The target is succinate dehydrogenase assembly factor 2 from Leeia.

Target sequence: MSDFDRIRWRSRRGLLELDIILERFLINEWHGLSLEEQAIYVEILEETDNDLLDMLNGRTDTQVAHWVPMIERLRKA

Starting antibody Fv, with heavy chain (HC) and light chain (LC) each numbered sequentially: VH: EVQLVESGGGLVQPGGSLRLSCVASGFIFSLYDSNWVRQAPGKGLEWLSYIFFLGYGKYYADSVKGRFTISRDNAKNSMYLQMNSLRAEDTAVYYCVRERQNTYDPGHPHYLDSWGQGTLVTVSS VL: DIVMTQSPLSLPVTPGEPASISCRSSQSLNFESEDELDWYLQKPGQSPQLLIYLGSNRASGVPDRFSGSGSGTDFTLKISRVEAEDVGVYYCMQNYDPNTFGQGTRLEIK

Co-folded model of the target and the binder:
Amino acid sequence: MSDFDRIRWRSRRGLLELDIILERFLINEWHGLSLEEQAIYVEILEETDNDLLDMLNGRTDTQVAHWVPMIERLRKA
Amino acid sequence: EVQLVESGGGLVQPGGSLRLSCVASGFIFSLYDSNWVRQAPGKGLEWLSYIFFLGYGKYYADSVKGRFTISRDNAKNSMYLQMNSLRAEDTAVYYCVRERQNTYDPGHPHYLDSWGQGTLVTVSS
Amino acid sequence: DIVMTQSPLSLPVTPGEPASISCRSSQSLNFESEDELDWYLQKPGQSPQLLIYLGSNRASGVPDRFSGSGSGTDFTLKISRVEAEDVGVYYCMQNYDPNTFGQGTRLEIK
């Protein structure tokens, strides 16, 4: 599998809303990300499903400063 | 009750093509990811392909990549496997398989929770 | 690709006695503190059915005599007292990257 295929596989979370957001983001935007932005996305995947969904829906903000631009980008996906 | 019914199997010559269908009932098909798994006679299980519940995310095992295409039609509660350039080693029973529903349940289970009865594909000259 | 290795491949068991099946992966299956390893049983003439998910959780309707354990790369399925209805082929499967079955363990009554 390609690196992109592996990232898409790891992005499957089991929450319907989250899975829709992440899959759509990856299909439309992944190839336009810098290597640094791609690495930040991978870091963000380590969040629990509910915490990540809360951040992407704007209910909470990330405590990790360098994630802020990626979180904003995911919120718009 | 959950039912998955495969069809479209049969005898085909090497290099030929077949299209398998799977019709789902007893659950909301459009909320579930789906898979194809095969089993050659007297052999073990081999995962082949996966499709996202909205239809645009697709994955293939290396053994079939480039030859097989998975698709789904949620309005018809159906999933398909288009098989091209068939080889003798593709001879197997092909199963349509539902993956656990994507819900707000805790954990990240991706197990294959419901299987059809299978359809036999024989590739022989 | 992740290689899944089961042992033994054939397991004759006397009814009422315990059985143990090993599954080893070529790399760790741990993700977010969970092991992405499932166990399936295919009874003679039937489609496979889920027994255990995420290493140790019994699927609905699976008897208490079945248990899963292990972590990382080494996993075990145990049957505390084998019954005649337990005959079939047992498969482990990883879904960490993407899906791979072990080669199967055929359990039979001797």

All structures and binding effects described here are computed, and none has been measured.

## Trial 1: HC Y50R and LC F31M

Both replacements remove aromatic rings, whose contacts are unknown because the starting design has no reliable pose on the target. The variant ranks lower and is dropped. Its pose is also uncertain, so contacts cannot explain the decline.

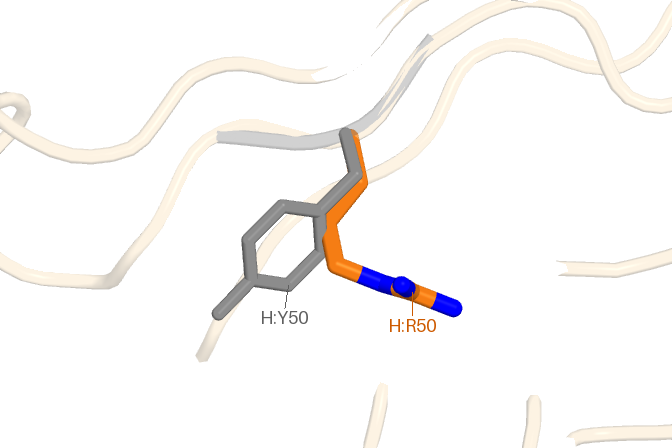
HC Y50R is overlaid on the new pose, old side chain gray and new orange, with no target residue (blue in close-ups) near enough to draw. Each close-up shows one of several predicted models, with close polar atoms joined by dashes; the text goes by what most predictions agree on, which may be fewer bonds.

## Trial 2: HC Y104F and LC D97P

HC Tyr104 loses its hydroxyl and LC Asp97 becomes a rigid proline; neither has known contacts. Computed binding goes down. With no dependable pose, the cause remains open.

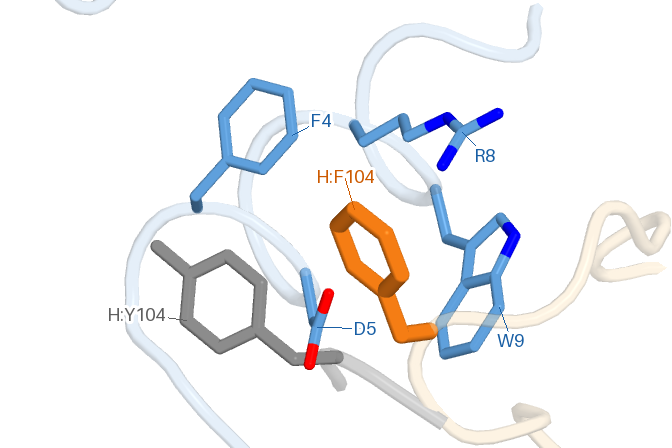
HC Y104F is overlaid on the new pose beside target Phe4, Asp5, Arg8 and Trp9.

## Trial 3: HC G107D and LC D97N

This pair adds a negative charge to CDR-H3 and removes one from CDR-L3, again at positions without established contacts. The ranking hardly moves. The pose stays unresolved, and the starting design is retained.

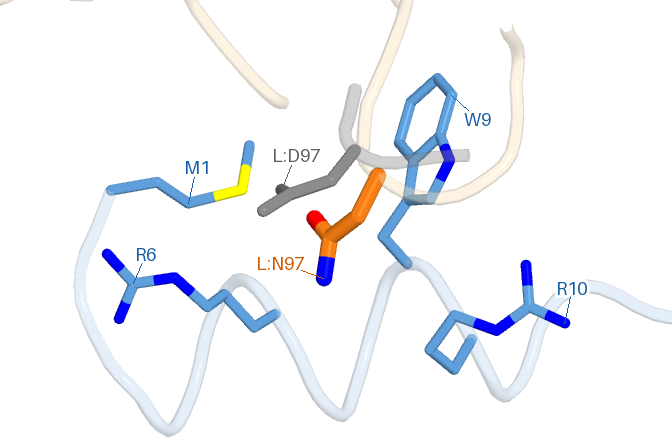
LC D97N is shown with target Met1, Arg6, Trp9 and Arg10.

## Trial 4: HC G57I and LC E32R

HC Gly57 gains a branched side chain and LC Glu32 reverses its charge, neither having a known partner. The variant ranks about level with the start and is not kept. Contacts do emerge, though: HC Ile57 rests against target Glu23, while LC Arg32 meets target Glu46 and forms a salt bridge with Asp49. Nearby target Arg13 may offset that attraction.

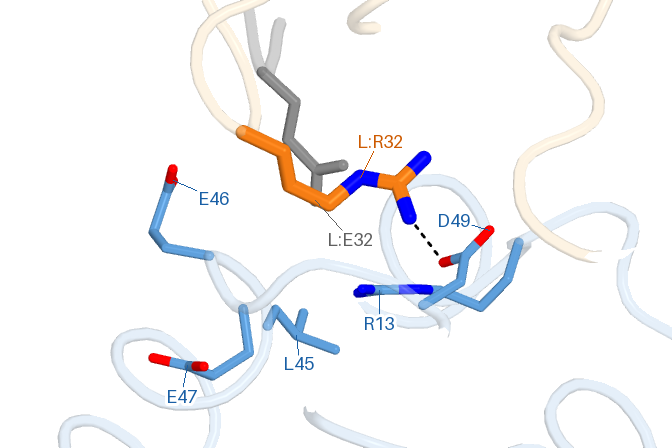
LC E32R is shown with target Arg13, Glu46 and Asp49.

## Trial 5: HC F52R and HC H108Y

Phe52 in CDR-H2 and His108 in CDR-H3 have no assignable contacts before replacement. Computed binding goes up, and both changes are carried forward. HC Arg52 forms salt bridges with target Asp19 and Glu23 and lies against Arg12, whereas HC Tyr108 makes no lasting contact. A positive group bridging two acids on one helix is the likelier explanation, although the replacements are not tested separately.

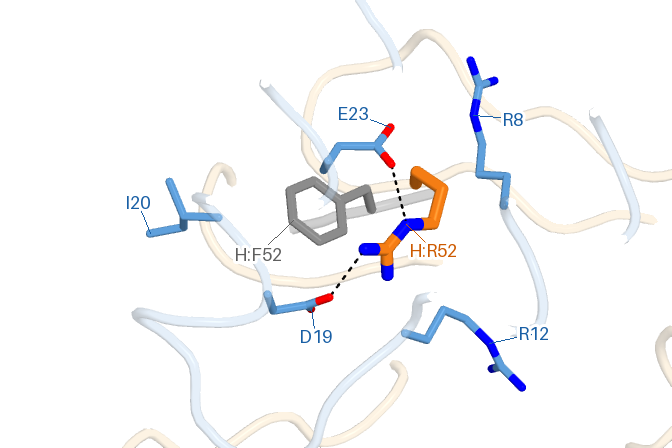
HC F52R is shown with target Arg12, Asp19 and Glu23.

## Trial 6: LC F31E and LC D97L

In the best design so far, LC Phe31 packs against target Arg10, while LC Asp97 touches target Met1 and forms a salt bridge with Arg6. Replacing both sends the ranking far lower. The variant no longer has a reliable pose. Loss of the ring, the charge pair or both could be responsible.

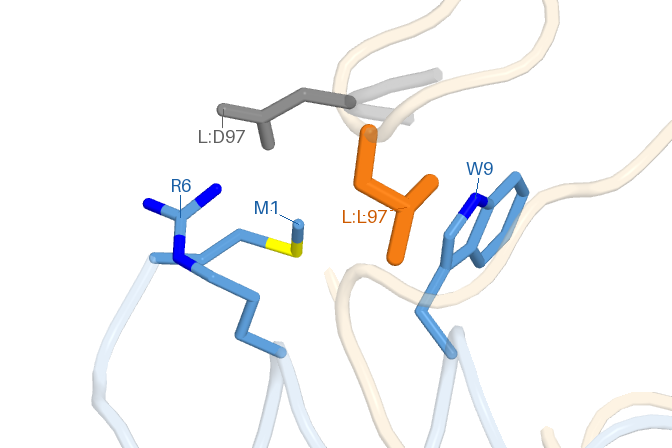
LC D97L is overlaid on the earlier pose beside target Met1, Arg6 and Trp9.

## Trial 7: HC P106D and LC E32R

HC Pro106 has no consistent contact, and LC Glu32 sits near the similarly charged target Glu46. The variant ranks higher and becomes the best design so far. LC Arg32 lies against target Glu46 and hydrogen-bonds to the backbone of Leu45 and Glu47, though it is close to Arg13. HC Asp106 only grazes target Leu15, and HC Asn102 gains contact with target Leu16. Relief of acid-to-acid repulsion plausibly helps. LC E32R brought no gain in trial 4, so any benefit may depend on the accompanying residues.

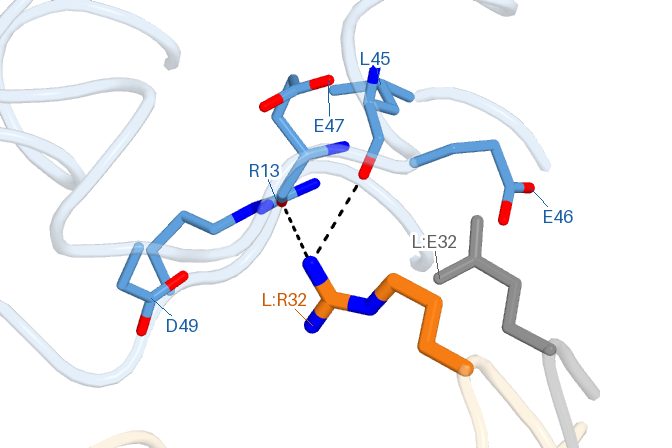
LC E32R is shown with target Arg13, Leu45, Glu46 and Glu47.

## Trial 8: HC G57I and LC D97E

HC Gly57 brushes target Arg8 and Glu23, and LC Asp97 pairs with target Arg6. Enlarging both makes computed binding fall sharply. LC Glu97 keeps the salt bridge, HC Ile57 packs against both of its neighbors, and LC residues 31 and 32 gain contacts. However, HC Phe53 loses its packing with target Asp19 and Glu23, and HC Leu54 leaves Glu23. The added bulk may displace CDR-H2 in this pose, but the longer acid could also contribute.

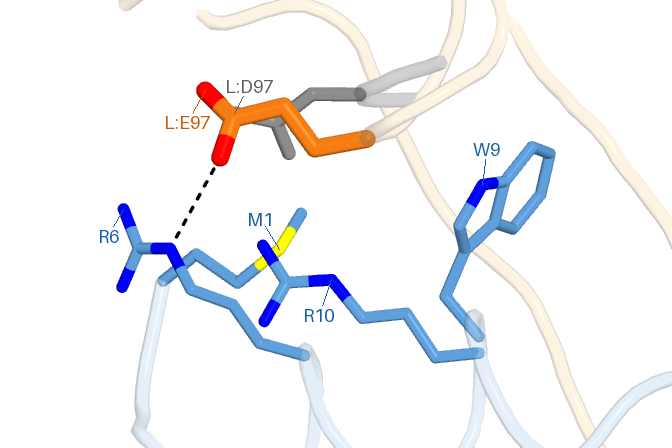
LC D97E is shown with target Met1, Arg6, Trp9 and Arg10.

## Trial 9: HC Y50W and HC R52D

HC Tyr50 packs against target Trp9 and Arg12 and hydrogen-bonds to the latter; HC Arg52 bridges target Asp19 and Glu23. This variant ranks much lower. HC Trp50 retains the packing without the hydrogen bond, and HC Asp52 puts negative charge beside target Glu23, with both salt bridges gone. HC Phe53 and Leu54 also lose contact with Glu23. Charge reversal probably accounts for much of the drop, though the larger ring may share the blame.

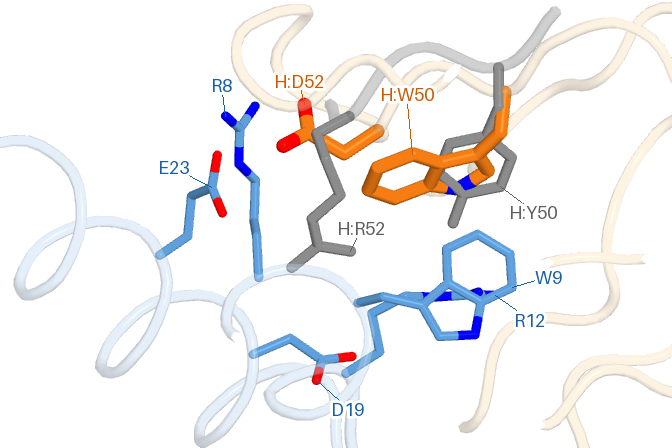
HC Y50W and R52D are shown with target Trp9, Arg12, Asp19 and Glu23.

## Trial 10: HC D106R and LC Y96F

HC Asp106 skims target Leu15. LC Tyr96 packs against target Arg10 and makes backbone hydrogen bonds with Trp9 and Arg10. Computed binding is essentially unchanged, and neither replacement is kept. The new residues reproduce the old contacts, suggesting that the tyrosine hydroxyl is dispensable and that charge matters little at HC position 106.

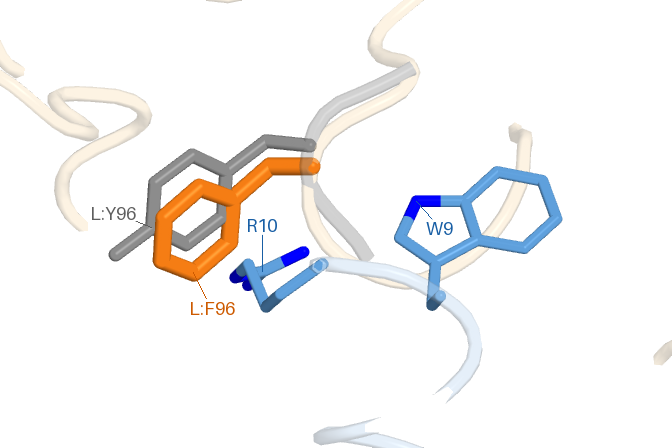
LC Y96F is shown with target Trp9 and Arg10.

## Trial 11: HC Y108S and LC N95L

HC Tyr108 makes glancing contact with target Gly14, and LC Asn95 has a backbone hydrogen bond with target Trp9. The ranking holds steady, so the best design so far stands. Both interactions survive, probably because neither needs a particular side chain. Elsewhere, HC Asp106 gains a hydrogen bond to target Asn50 while HC Asn102 loses its packing with target Leu16.

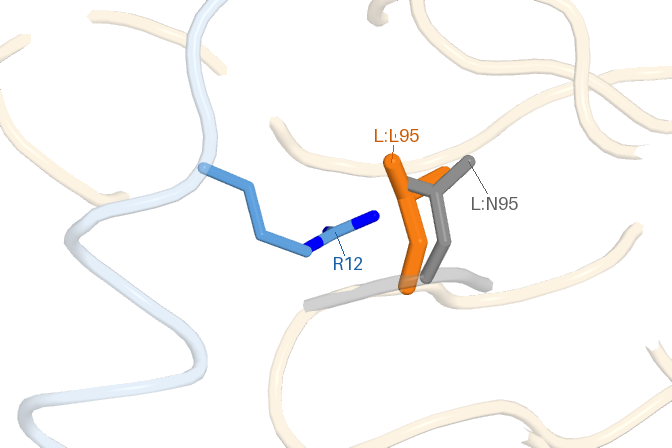
LC N95L is shown with target Arg12.

## Trial 12: HC Y104I and LC F31D

HC Tyr104 rests against target Glu17, and LC Phe31 against target Arg10. Without these rings, computed binding goes down steeply. HC Ile104 has no stable contact, and HC Tyr59 loses a hydrogen bond to the backbone of target Asp5. LC Asp31 gains a salt bridge with target Arg10 but also approaches Glu46. The new charge pair apparently cannot make up for that repulsion and the other losses.

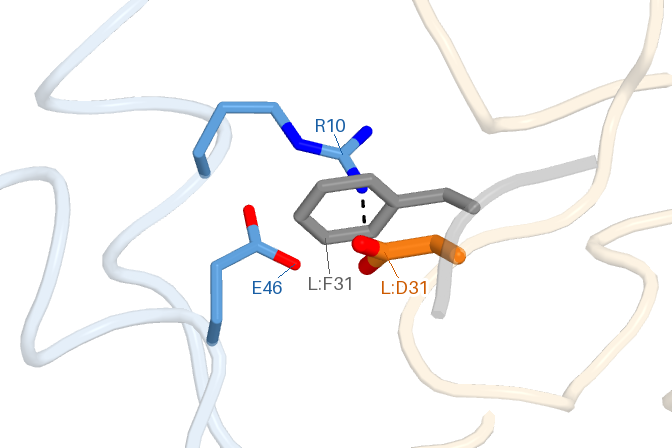
LC F31D is shown with target Arg10 and Glu46.

## Trial 13: LC F31L and LC Y96E

LC Phe31 and Tyr96 both pack against target Arg10, with Tyr96 also making backbone hydrogen bonds. The variant ranks far below the best design so far. Its pose becomes uncertain. Since phenylalanine is tolerated at LC position 96, the results suggest that Arg10 favors aromatic neighbors, whose faces can lie against its flat, charged group. Which ring matters more is unresolved.

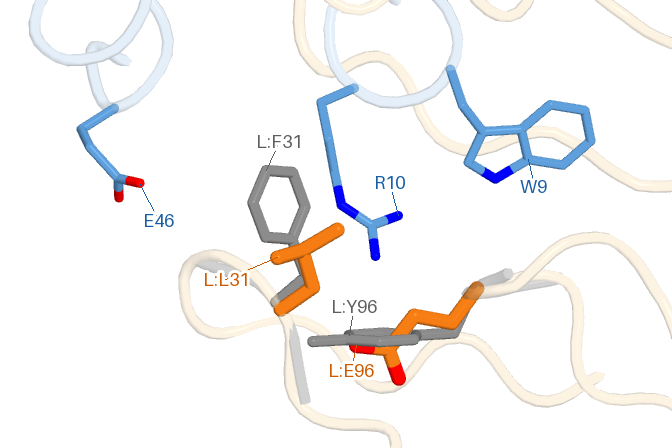
LC F31L and Y96E are overlaid on the earlier pose beside target Trp9, Arg10 and Glu46.

## Trial 14: HC L31M and LC R32K

HC Leu31 lightly touches target Leu16, while LC Arg32 contacts target Glu46 and the backbone on either side. Computed binding stays about the same, and the pair is set aside. HC Met31 packs more fully against Leu16 as HC Asn102 loses that packing. LC Lys32 trades the backbone hydrogen bonds for a salt bridge with target Asp49. Either positive side chain seems to suit this acidic patch.

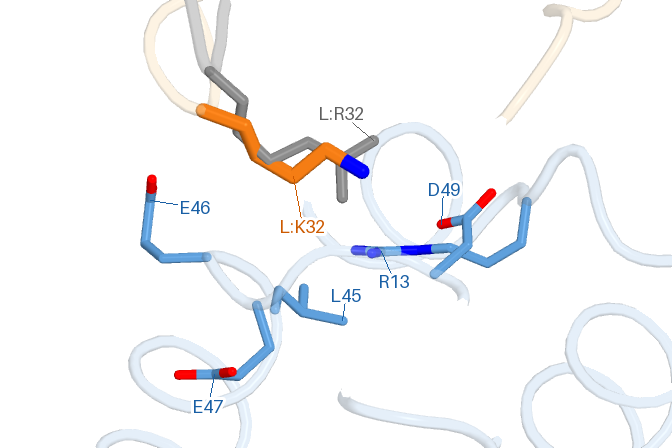
LC R32K is shown with target Arg13, Glu46 and Asp49.

## Trial 15: HC H110L and LC N57K

HC His110 packs against and hydrogen-bonds to target Arg12; LC Asn57 has no persistent contact. The variant ranks higher, and both replacements are kept. HC Leu110 spreads across target Arg12, Arg13 and Gly14, while LC Lys57 still lacks a partner. HC Gln101 gains packing with target Gly14 and hydrogen bonds to the backbone of Leu15 and Leu16. A closer fit of CDR-H3 along this loop may outweigh the lost interactions, including a salt bridge from HC Glu99 to target Arg12, although leucine's effect is not isolated.

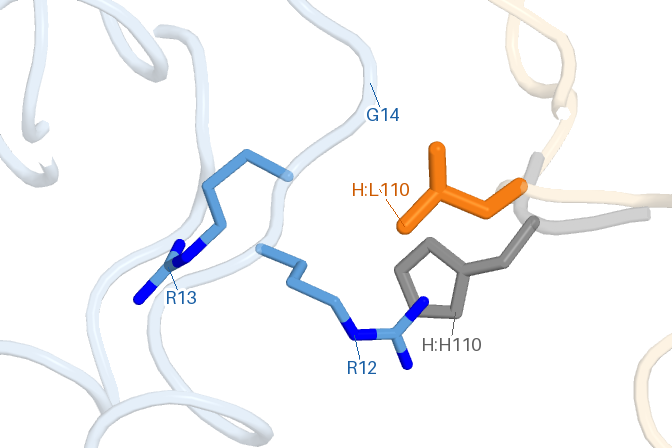
HC H110L is shown with target Arg12, Arg13 and Gly14.

## What the predictions favor

The best design overall carries HC F52R, P106D, H108Y and H110L with LC E32R and N57K. It ranks far higher than the start and has a confidently predicted interface.

Final sequence: VH: EVQLVESGGGLVQPGGSLRLSCVASGFIFSLYDSNWVRQAPGKGLEWLSYIRFLGYGKYYADSVKGRFTISRDNAKNSMYLQMNSLRAEDTAVYYCVRERQNTYDDGYPLYLDSWGQGTLVTVSS VL: DIVMTQSPLSLPVTPGEPASISCRSSQSLNFRSEDELDWYLQKPGQSPQLLIYLGSKRASGVPDRFSGSGSGTDFTLKISRVEAEDVGVYYCMQNYDPNTFGQGTRLEIK

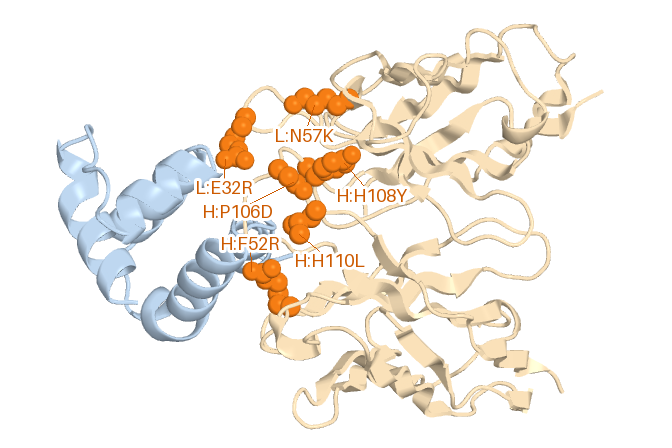
The whole complex is shown with the target pale blue, the binder pale orange and the replaced side chains as orange spheres.

The predictions favor positive side chains at two acidic target patches: arginine at HC 52 for Asp19 and Glu23, and arginine or lysine at LC 32 near Glu46. Around the target's first helix and the following loop, they favor aspartate at LC 97 for Arg6, aromatic rings at LC 31 and 96 for Arg10, and tyrosine at HC 50 for Trp9 and Arg12. HC Leu110, Gln101 and Asn102 fit along the target's Arg12 to Leu16 stretch, while HC Phe53, Leu54 and Tyr59 add helix packing. HC 106 and 108 and LC 95 appear permissive.

Because replacements come in pairs, these preferences remain inferences. The models argue against acids facing target Glu23 or Glu46, loss of the rings around Arg10 or at HC 104, and enlarging HC Gly57 and LC Asp97 together.